# Nanobody mutations at the helical face of YfcL

The nanobody covered a mostly helical surface of the YfcL protein from Alteromonadaceae, where aliphatic and aromatic side chains lay among acidic and other polar groups. Every structure and every effect on binding described here came from in silico prediction, and none was measured.

Target sequence: MTEQQFIAYIEEIEQHFHQTVAEGSEQELFVSSYLNGHFDLMVSRALNLGIYSTEALDKAVRESLQQAFDNKELEPDDQQQVIRLWQRLNP

Starting nanobody: QLQLVESGGGLVQAGGSMRLSCAASRNIGGDLVGWHRQAPGKQRELVAKILKTATGYADSVKGRFTISRDNTKNTVYLQMNSLKVEDTAVYYCAAFDGGGGKSYWGQGTQVTVSS

Predicted structure:
Amino acid sequence: MTEQQFIAYIEEIEQHFHQTVAEGSEQELFVSSYLNGHFDLMVSRALNLGIYSTEALDKAVRESLQQAFDNKELEPDDQQQVIRLWQRLNP
Amino acid sequence: QLQLVESGGGLVQAGGSMRLSCAASRNIGGDLVGWHRQAPGKQRELVAKILKTATGYADSVKGRFTISRDNTKNTVYLQMNSLKVEDTAVYYCAAFDGGGGKSYWGQGTQVTVSS
């Protein structure tokens, strides 16, 4: 896809993060902020490398999350909520 | 490591205003930053939050409190207007590093609102 199409895709996902800050519960904010941190890093890498692919971004985000989960950063229930959120935002 | 230092608390009359500052030891523009408060005998309550340009507030402070940041100073502010006795609490700044899954807390600053 074009860079412009990729950025539009990114911006749609960012609207969900924005809404969660304004309206989300504490748990939703925690889960969303955790995912947002991984998402932002992977988006920055994709743009730096000129990789405008939603499939490549999804793989990068899932790999970044899995590495953090393997380091036991989150309890298993929280891990599941993060993965479910990503699946919802990136169907 | 991230260190957070709150300042600006003190005694203020009801109806008055006060601004709290949260100085960070590194850039926190990508972190979720929140102001929490704890009154005696009560649970700690998130009252204001900011992530990038997005802000949110507890219903009890909407329209009276404003969270903002100055990234050139690594500082987040809480402007508190129309203060009530019920706003009396220790106020804590907290930052959540989403990528690392870790929260960092300041030591707190006391705000006392007298009638």
């Amino acid at each position: 896809m074009t860079e412009q199409q990729f950025i539009a895709y990114i911006e749609e996902i960012e609207q969900h993060f924005h809404q969660t800050v304004a309206e989300g519960s504490e748990q939703e904010l925690f889960v969303s902020s955790y995912l947002n941190g991984h998402f932002d890093l992977m988006v920055s890498r994709a743009l730096n490398l000129g990789i405008y692919s939603t499939e490549a971004l999804d793989k990068a985000v899932r790999e970044s999350l899995q590495q953090a989960f393997d380091n036991k950063e989150l309890e298993p229930d929280d891990q599941q909520q993060v993965i479910r959120l990503w699946q919802r935002l990136n169907p | 490591q991230l260190q957070l230092v709150e300042s600006g608390g003190g005694l203020v009359q009801a109806g008055g205003s006060m601004r709290l500052s949260c100085a960070a030891s590194r850039n926190i523009g990508g972190d979720l930053v929140g102001w929490h408060r704890q009154a005696p005998g009560k649970q700690r309550e998130l009252v204001a939050k900011i992530l990038k340009t997005a802000t949110g507030y507890a219903d009890s402070v909407k329209g009276r409190f404003t969270i903002s940041r100055d990234n050139t100073k690594n500082t987040v502010y809480l402007q508190m207007n129309s203060l009530k006795v019920e706003d009396t609490a220790v106020y804590y700044c907290a930052a959540f590093d989403g990528g690392g899954g870790k929260s960092y807390w300041g030591q707190g600053t006391q705000v006392t609102v007298s009638s």

Numbering is sequential along each chain and follows no antibody scheme. In the starting model, CDR1 residue Leu32 lay against target Leu29 and Ser33, framework Leu46 against target Glu26, and CDR3 residue Phe96 against target Phe30, Ser33 and Tyr34. CDR2 contributed Lys49, Leu51, Lys52 and Ala54. Each mutant was made from, and compared with, the best design so far, called the parent sequence.

## G56L

G56L underperformed the parent sequence in silico and was dropped. Gly56, in CDR2, had only grazed target Val21 and Ala22, and with leucine there the nanobody could not be placed reliably on the target. The position may have lacked room for a side chain, or the loop may have needed glycine's flexible backbone.

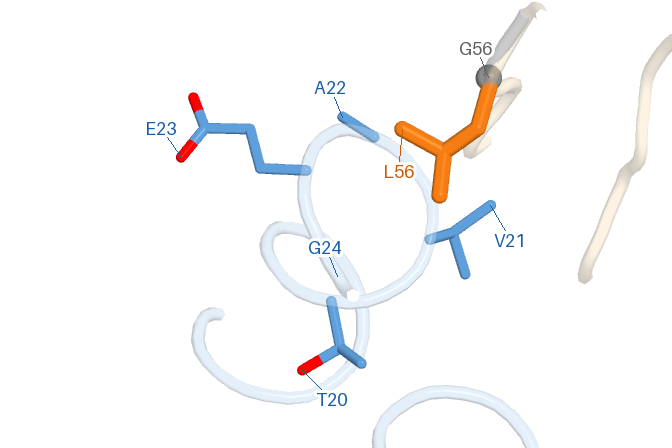
G56L overlaid on the parent pose, with the old residue in gray, the new side chain in orange and target Thr20 to Gly24 in blue. Only one of the repeated predictions is pictured each time, with dashes for its possible hydrogen bonds; a bond that most other predictions lack is treated as absent in the text.

## K49R

With K49R, predicted affinity increased greatly, and the mutant became the parent sequence. Lys49 in CDR2 had hydrogen-bonded to the backbone of target Val21 and rested against Val21 and Leu29. Arginine kept that bond and the Leu29 contact while also bonding to the backbone of target Gly24. Its longer side chain ends in a broad guanidinium group, which probably let it bridge backbone carbonyls exposed where the target helix gave way to a loop.

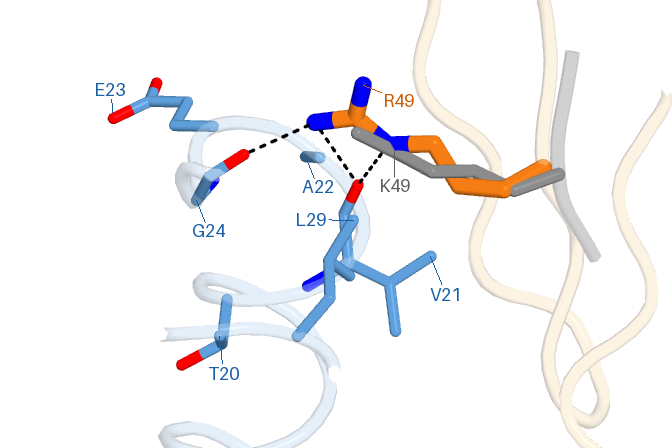
K49R beside target Val21, Ala22, Gly24 and Leu29.

## L51E+G100S

The double mutant L51E+G100S outperformed the parent sequence in silico, and both mutations were carried forward. In CDR2, Glu51 preserved the contact that leucine had made with target Val21 and added a hydrogen bond to target Ser33. Glutamate can do both because its carboxylate sits at the end of a short nonpolar stem. In CDR3, Ser100 only brushed target Glu73, as glycine had. The new bond was a plausible source of the gain, but neither mutation was tested alone.

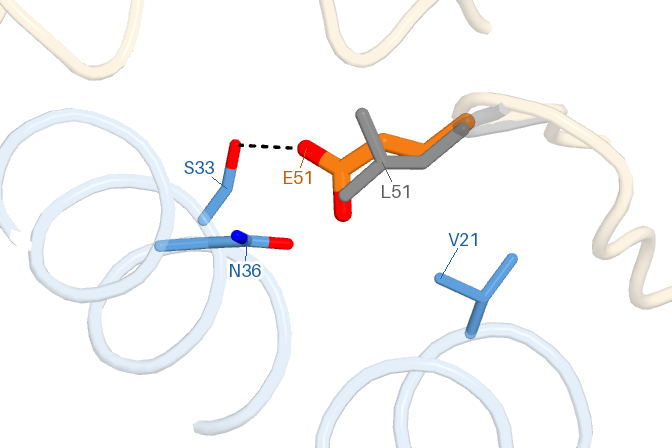
L51E with target Val21, Ser33 and Asn36.

## R49I

Predicted affinity decreased sharply with R49I, so arginine stayed. In the model of the current parent sequence, Arg49 bonded to the backbone of target Val21, Ala22 and Gly24 and lay against Val21 and Leu29. The mutant gave no dependable model of the complex. An isoleucine side chain cannot donate hydrogen bonds, and the result suggested that nonpolar contact alone was insufficient here.

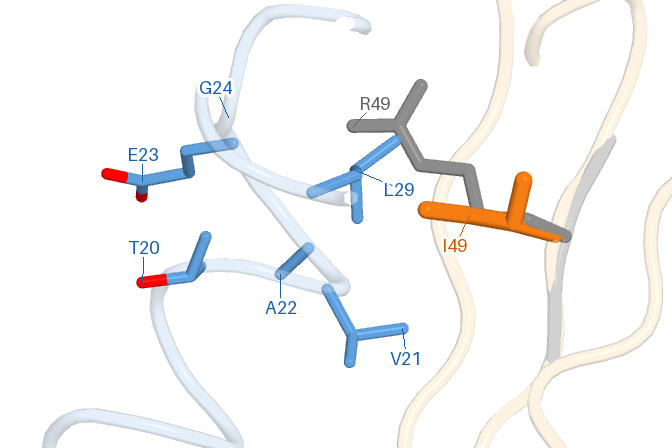
R49I superimposed on the parent pose, near target Val21, Ala22, Gly24 and Leu29.

## R49K

The reversion R49K underperformed by a wide margin in silico and was discarded. Arginine's bonds to the target backbone gave way to an uncertain binding arrangement, even though lysine had been accommodated in the starting design. Because both residues are positively charged, the reach and shape of the guanidinium group seemed to matter more than charge alone.

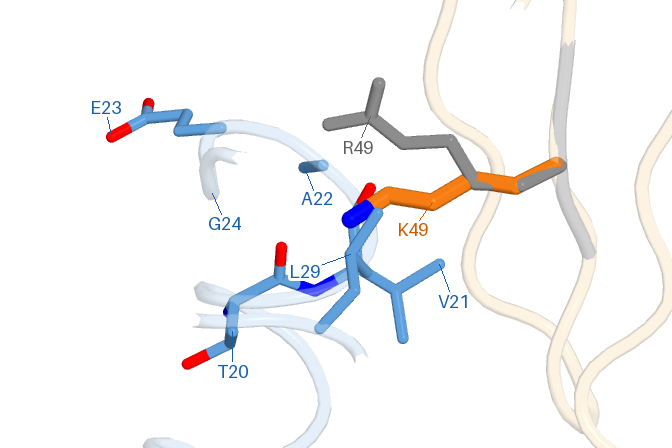
R49K laid onto the parent pose, with target Thr20 to Gly24 and Leu29.

## G99K

G99K left predicted affinity about the same and was not adopted. Gly99 in CDR3 had skimmed target Gly37, His38 and Glu73, whereas lysine settled against Gly37. That added contact was apparently too limited to matter, or was offset by the cost of restraining a long, charged side chain.

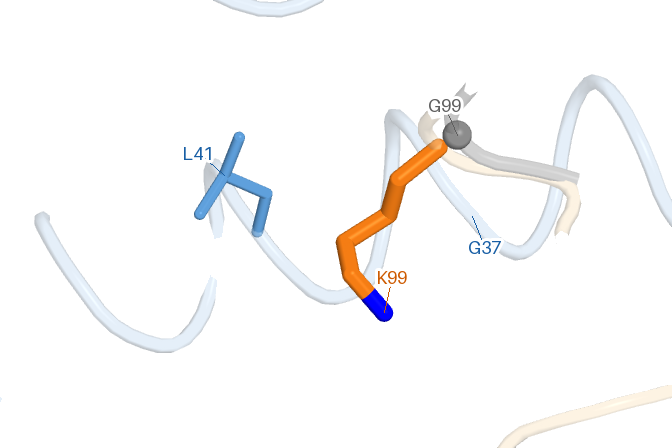
G99K next to target Gly37 and Leu41.

## A54E

A54E brought a large decrease in predicted affinity, and alanine was retained. The methyl group of Ala54, in CDR2, had nestled against target His18 and Val21, while the glutamate mutant had no well-defined position on the target. A larger, charged group probably fitted this close contact poorly, and the generally acidic target surface may also have repelled it.

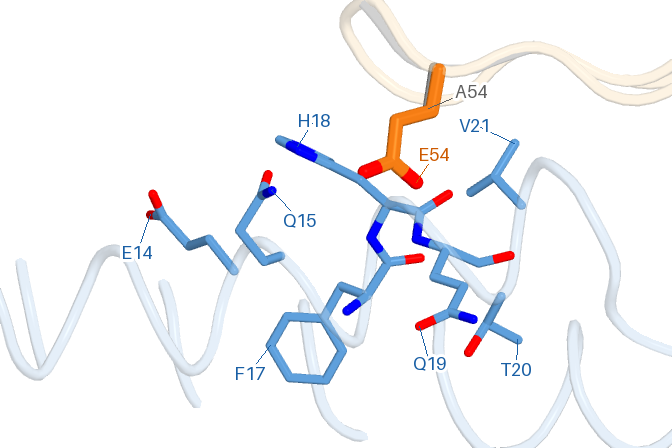
A54E overlaid on the parent pose, among target Glu14, Phe17, His18 and Val21.

## G56W

In silico, G56W greatly underperformed the parent sequence, which kept its glycine. Where Gly56 had made glancing contact with target Val21 and Ala22, tryptophan left the complex without a trustworthy model. Leucine had also been unfavorable, and the larger loss with the larger residue was consistent with crowding, although a need for glycine's backbone freedom remained possible.

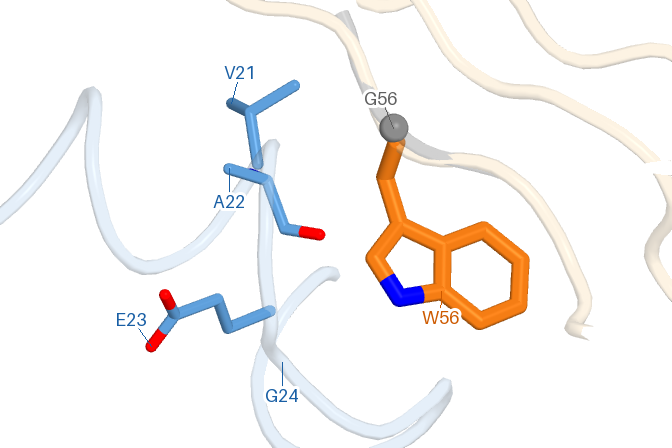
G56W superimposed on the parent pose, beside target Val21 to Gly24.

## R49Q

For R49Q, predicted affinity decreased steeply, and the mutation was set aside. The parent's Arg49 had engaged the backbone of target Val21, Ala22 and Gly24, but no reliable placement emerged with glutamine. Its amide can donate hydrogen bonds, yet the side chain is shorter and neutral, and it presumably could not span the same carbonyls.

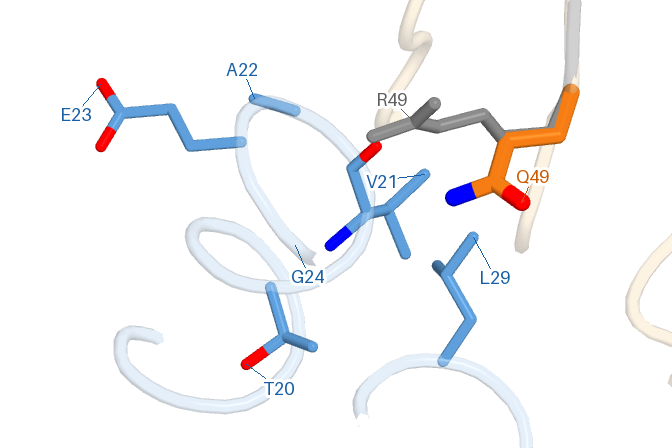
R49Q placed on the parent pose, with target Val21, Ala22, Gly24 and Leu29.

## G99L

G99L outperformed the parent sequence in silico and replaced it. Glycine's faint contacts gave way to leucine lying against target Gly37, His38 and Leu41, with a backbone hydrogen bond to His38. Lysine at this position had settled only against Gly37, without benefit. A branched, nonpolar side chain therefore appeared to suit the patch, where the absence of a side chain on target Gly37 would leave the helix open to close approach.

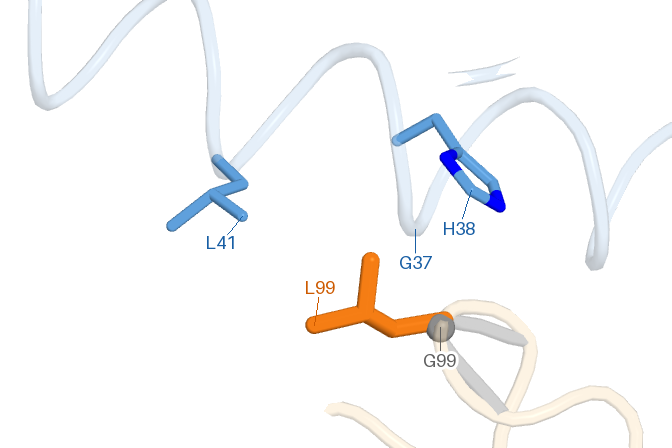
G99L with target Gly37, His38 and Leu41.

## K52N+L99H

Together, K52N+L99H decreased predicted affinity greatly, and neither mutation was kept. Lys52 in CDR2 had formed a salt bridge with target Asp40, whereas asparagine scarcely reached target Asn36. In CDR3, His99 retained the backbone hydrogen bond to target His38 but lost leucine's packing against Gly37, His38 and Leu41. A charge pair and a nonpolar contact disappeared at once, so this mutant could not apportion the loss between them.

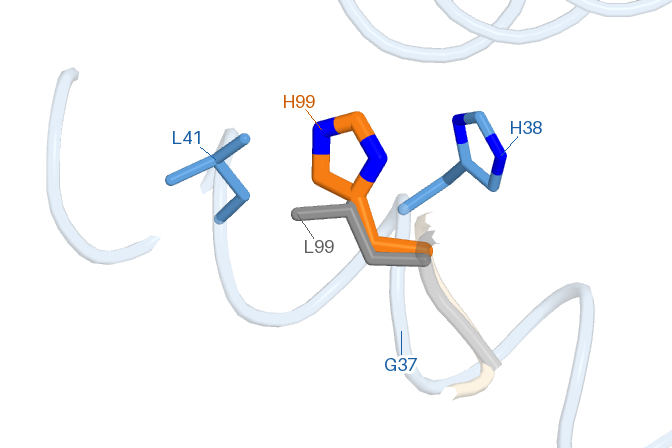
L99H, from the double mutant, near target Gly37, His38 and Leu41.

## R49K in the Leu99 background

Made again in the parent sequence carrying Leu99, R49K underperformed heavily in silico and was rejected. This time the complex could be modelled. Lys49 still lay against target Val21 and Leu29, but arginine's hydrogen bonds to the backbone of Val21 and Gly24 were gone. With charge and packing preserved, those bonds were the likeliest basis of the preference for arginine.

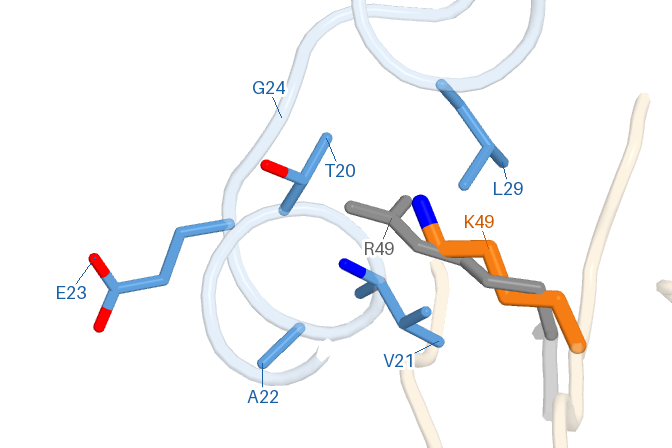
R49K alongside target Val21, Gly24 and Leu29.

## R49T

A large drop in predicted affinity followed R49T, leaving the parent sequence unchanged. In place of arginine's bonds to target Val21 and Gly24 and its contact with Leu29, there was no credible binding geometry to inspect. Threonine carries a hydroxyl group, but it was probably much too short to reach the target backbone.

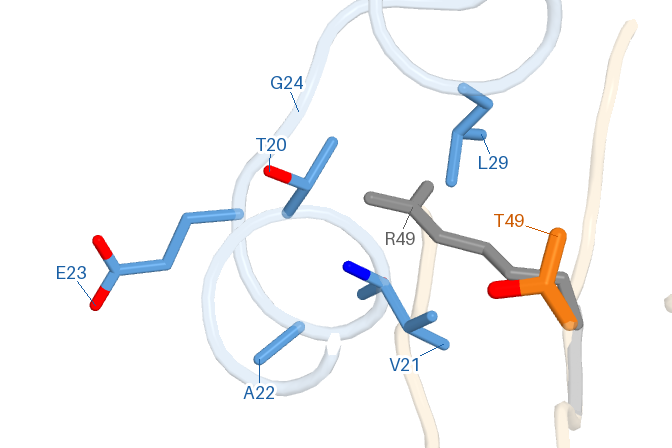
R49T overlaid on the parent pose, near target Thr20 to Gly24 and Leu29.

## K52S

K52S strongly underperformed in silico and was not carried forward. The salt bridge to target Asp40 vanished, and serine made only marginal contact with target His18. Nanobody Glu51 also lost its packing against target Val21. Since Leu99 was intact, replacing Lys52 was by itself enough for a large predicted loss, perhaps partly because the salt bridge helped to seat the rest of CDR2.

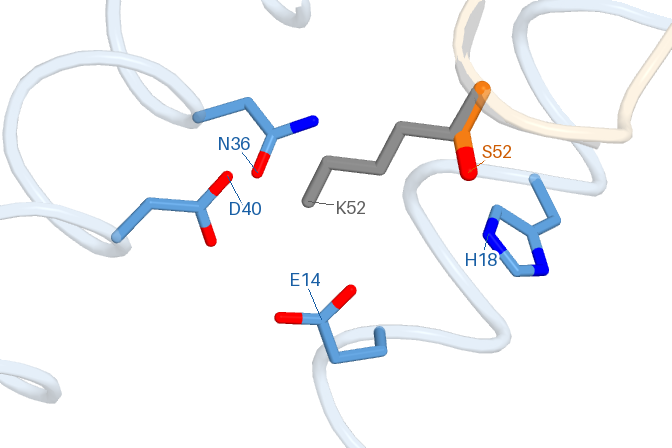
K52S with target Glu14, His18, Asn36 and Asp40.

## T55R

The T55R mutant performed on a par with the parent sequence in silico, and threonine stayed. Both residues at this CDR2 position only grazed target Val21 and Ala22. The arginine probably pointed toward solvent, where an extra positive charge without a partner offered little, even against an acidic target.

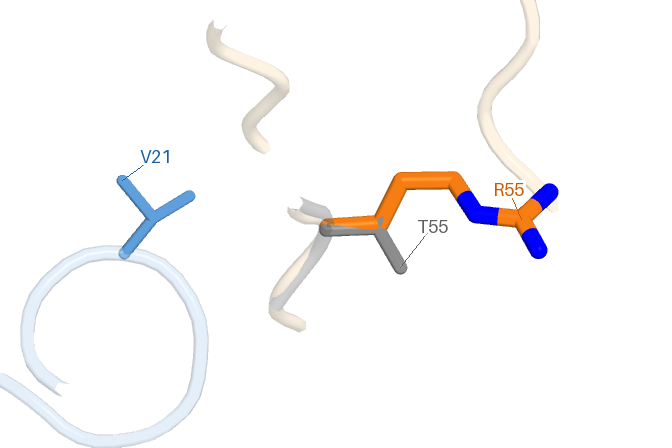
T55R beside target Val21.

## K52Y

Predicted affinity fell steeply with K52Y, and the mutation was dropped. Lysine had paired with target Asp40, but the tyrosine mutant could not be positioned with any certainty. A neutral aromatic ring cannot form that salt bridge, and its bulk may have been a further obstacle.

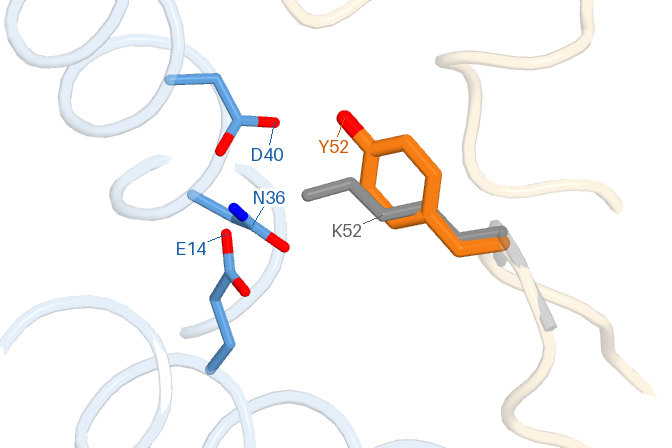
K52Y laid onto the parent pose, with target Glu14, Asn36 and Asp40.

## K52Q

K52Q underperformed the parent sequence by a large margin in silico, so lysine remained. Glutamine made only tenuous contact with target His18 and Asp40 in place of the salt bridge, and nanobody Arg49 lost its packing against target Val21. Even a fairly long, polar side chain did not substitute, which pointed to positive charge as the feature missing from every replacement tried at position 52.

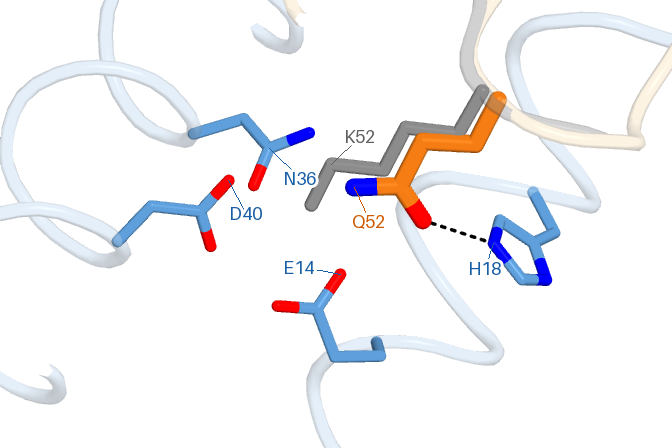
K52Q among target Glu14, His18, Asn36 and Asp40.

## S100H

With S100H, predicted affinity was essentially unchanged, and the parent sequence kept serine. Histidine brushed target Glu73 just as serine and glycine had. This CDR3 position appeared to sit on the rim of the interface, where the choice of side chain had little influence.

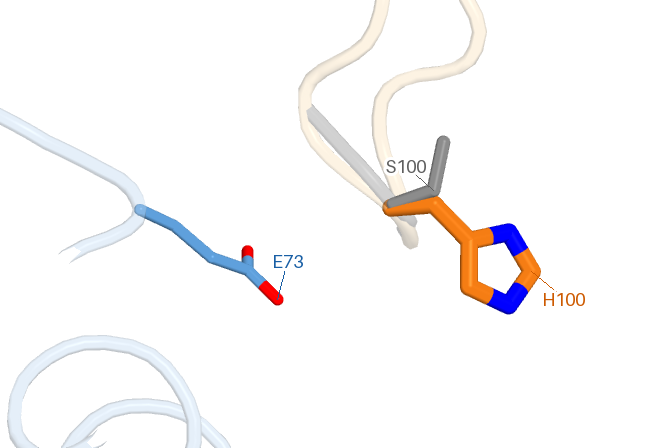
S100H near target Glu73.

## K49R+L51E+G99L+G100S

The best design overall carried K49R+L51E+G99L+G100S. It greatly outperformed the starting nanobody in silico, and its interface was predicted with confidence.

Final nanobody: QLQLVESGGGLVQAGGSMRLSCAASRNIGGDLVGWHRQAPGKQRELVARIEKTATGYADSVKGRFTISRDNTKNTVYLQMNSLKVEDTAVYYCAAFDGLSGKSYWGQGTQVTVSS

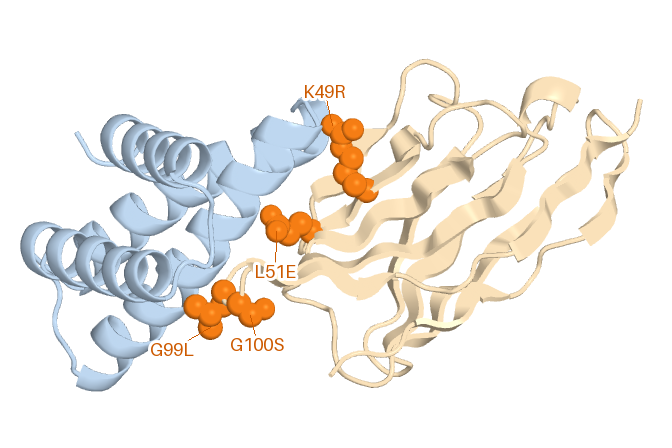
The whole final complex, with the target in pale blue, the nanobody in pale orange and the side chains of K49R+L51E+G99L+G100S as orange spheres.

## What the predictions favored against YfcL

The predictions favored positively charged CDR2 residues with specific partners. Position 49 needed arginine, which bonded to the backbone of target Val21 and Gly24; lysine, glutamine, threonine and isoleucine all fell far short. Position 52 was best served by lysine, paired with target Asp40. Adding positive charge at position 55 or 99, where it found no such partner, brought no predicted benefit.

Around these anchors, the models favored leucine at position 99 to cover target Gly37, His38 and Leu41. Glutamate at position 51 bonded to target Ser33, although its predicted benefit was seen only together with G100S. Nanobody Leu32, Leu46 and Phe96 covered target Glu26, Leu29, Phe30, Ser33 and Tyr34 in both the starting and final models, but were never varied. Positions 55 and 100 tolerated the mutations tried.

The changes to avoid, according to the predictions, were replacing the nanobody's Arg49, removing the charge of Lys52, putting glutamate in place of the small Ala54, and adding bulk at Gly56.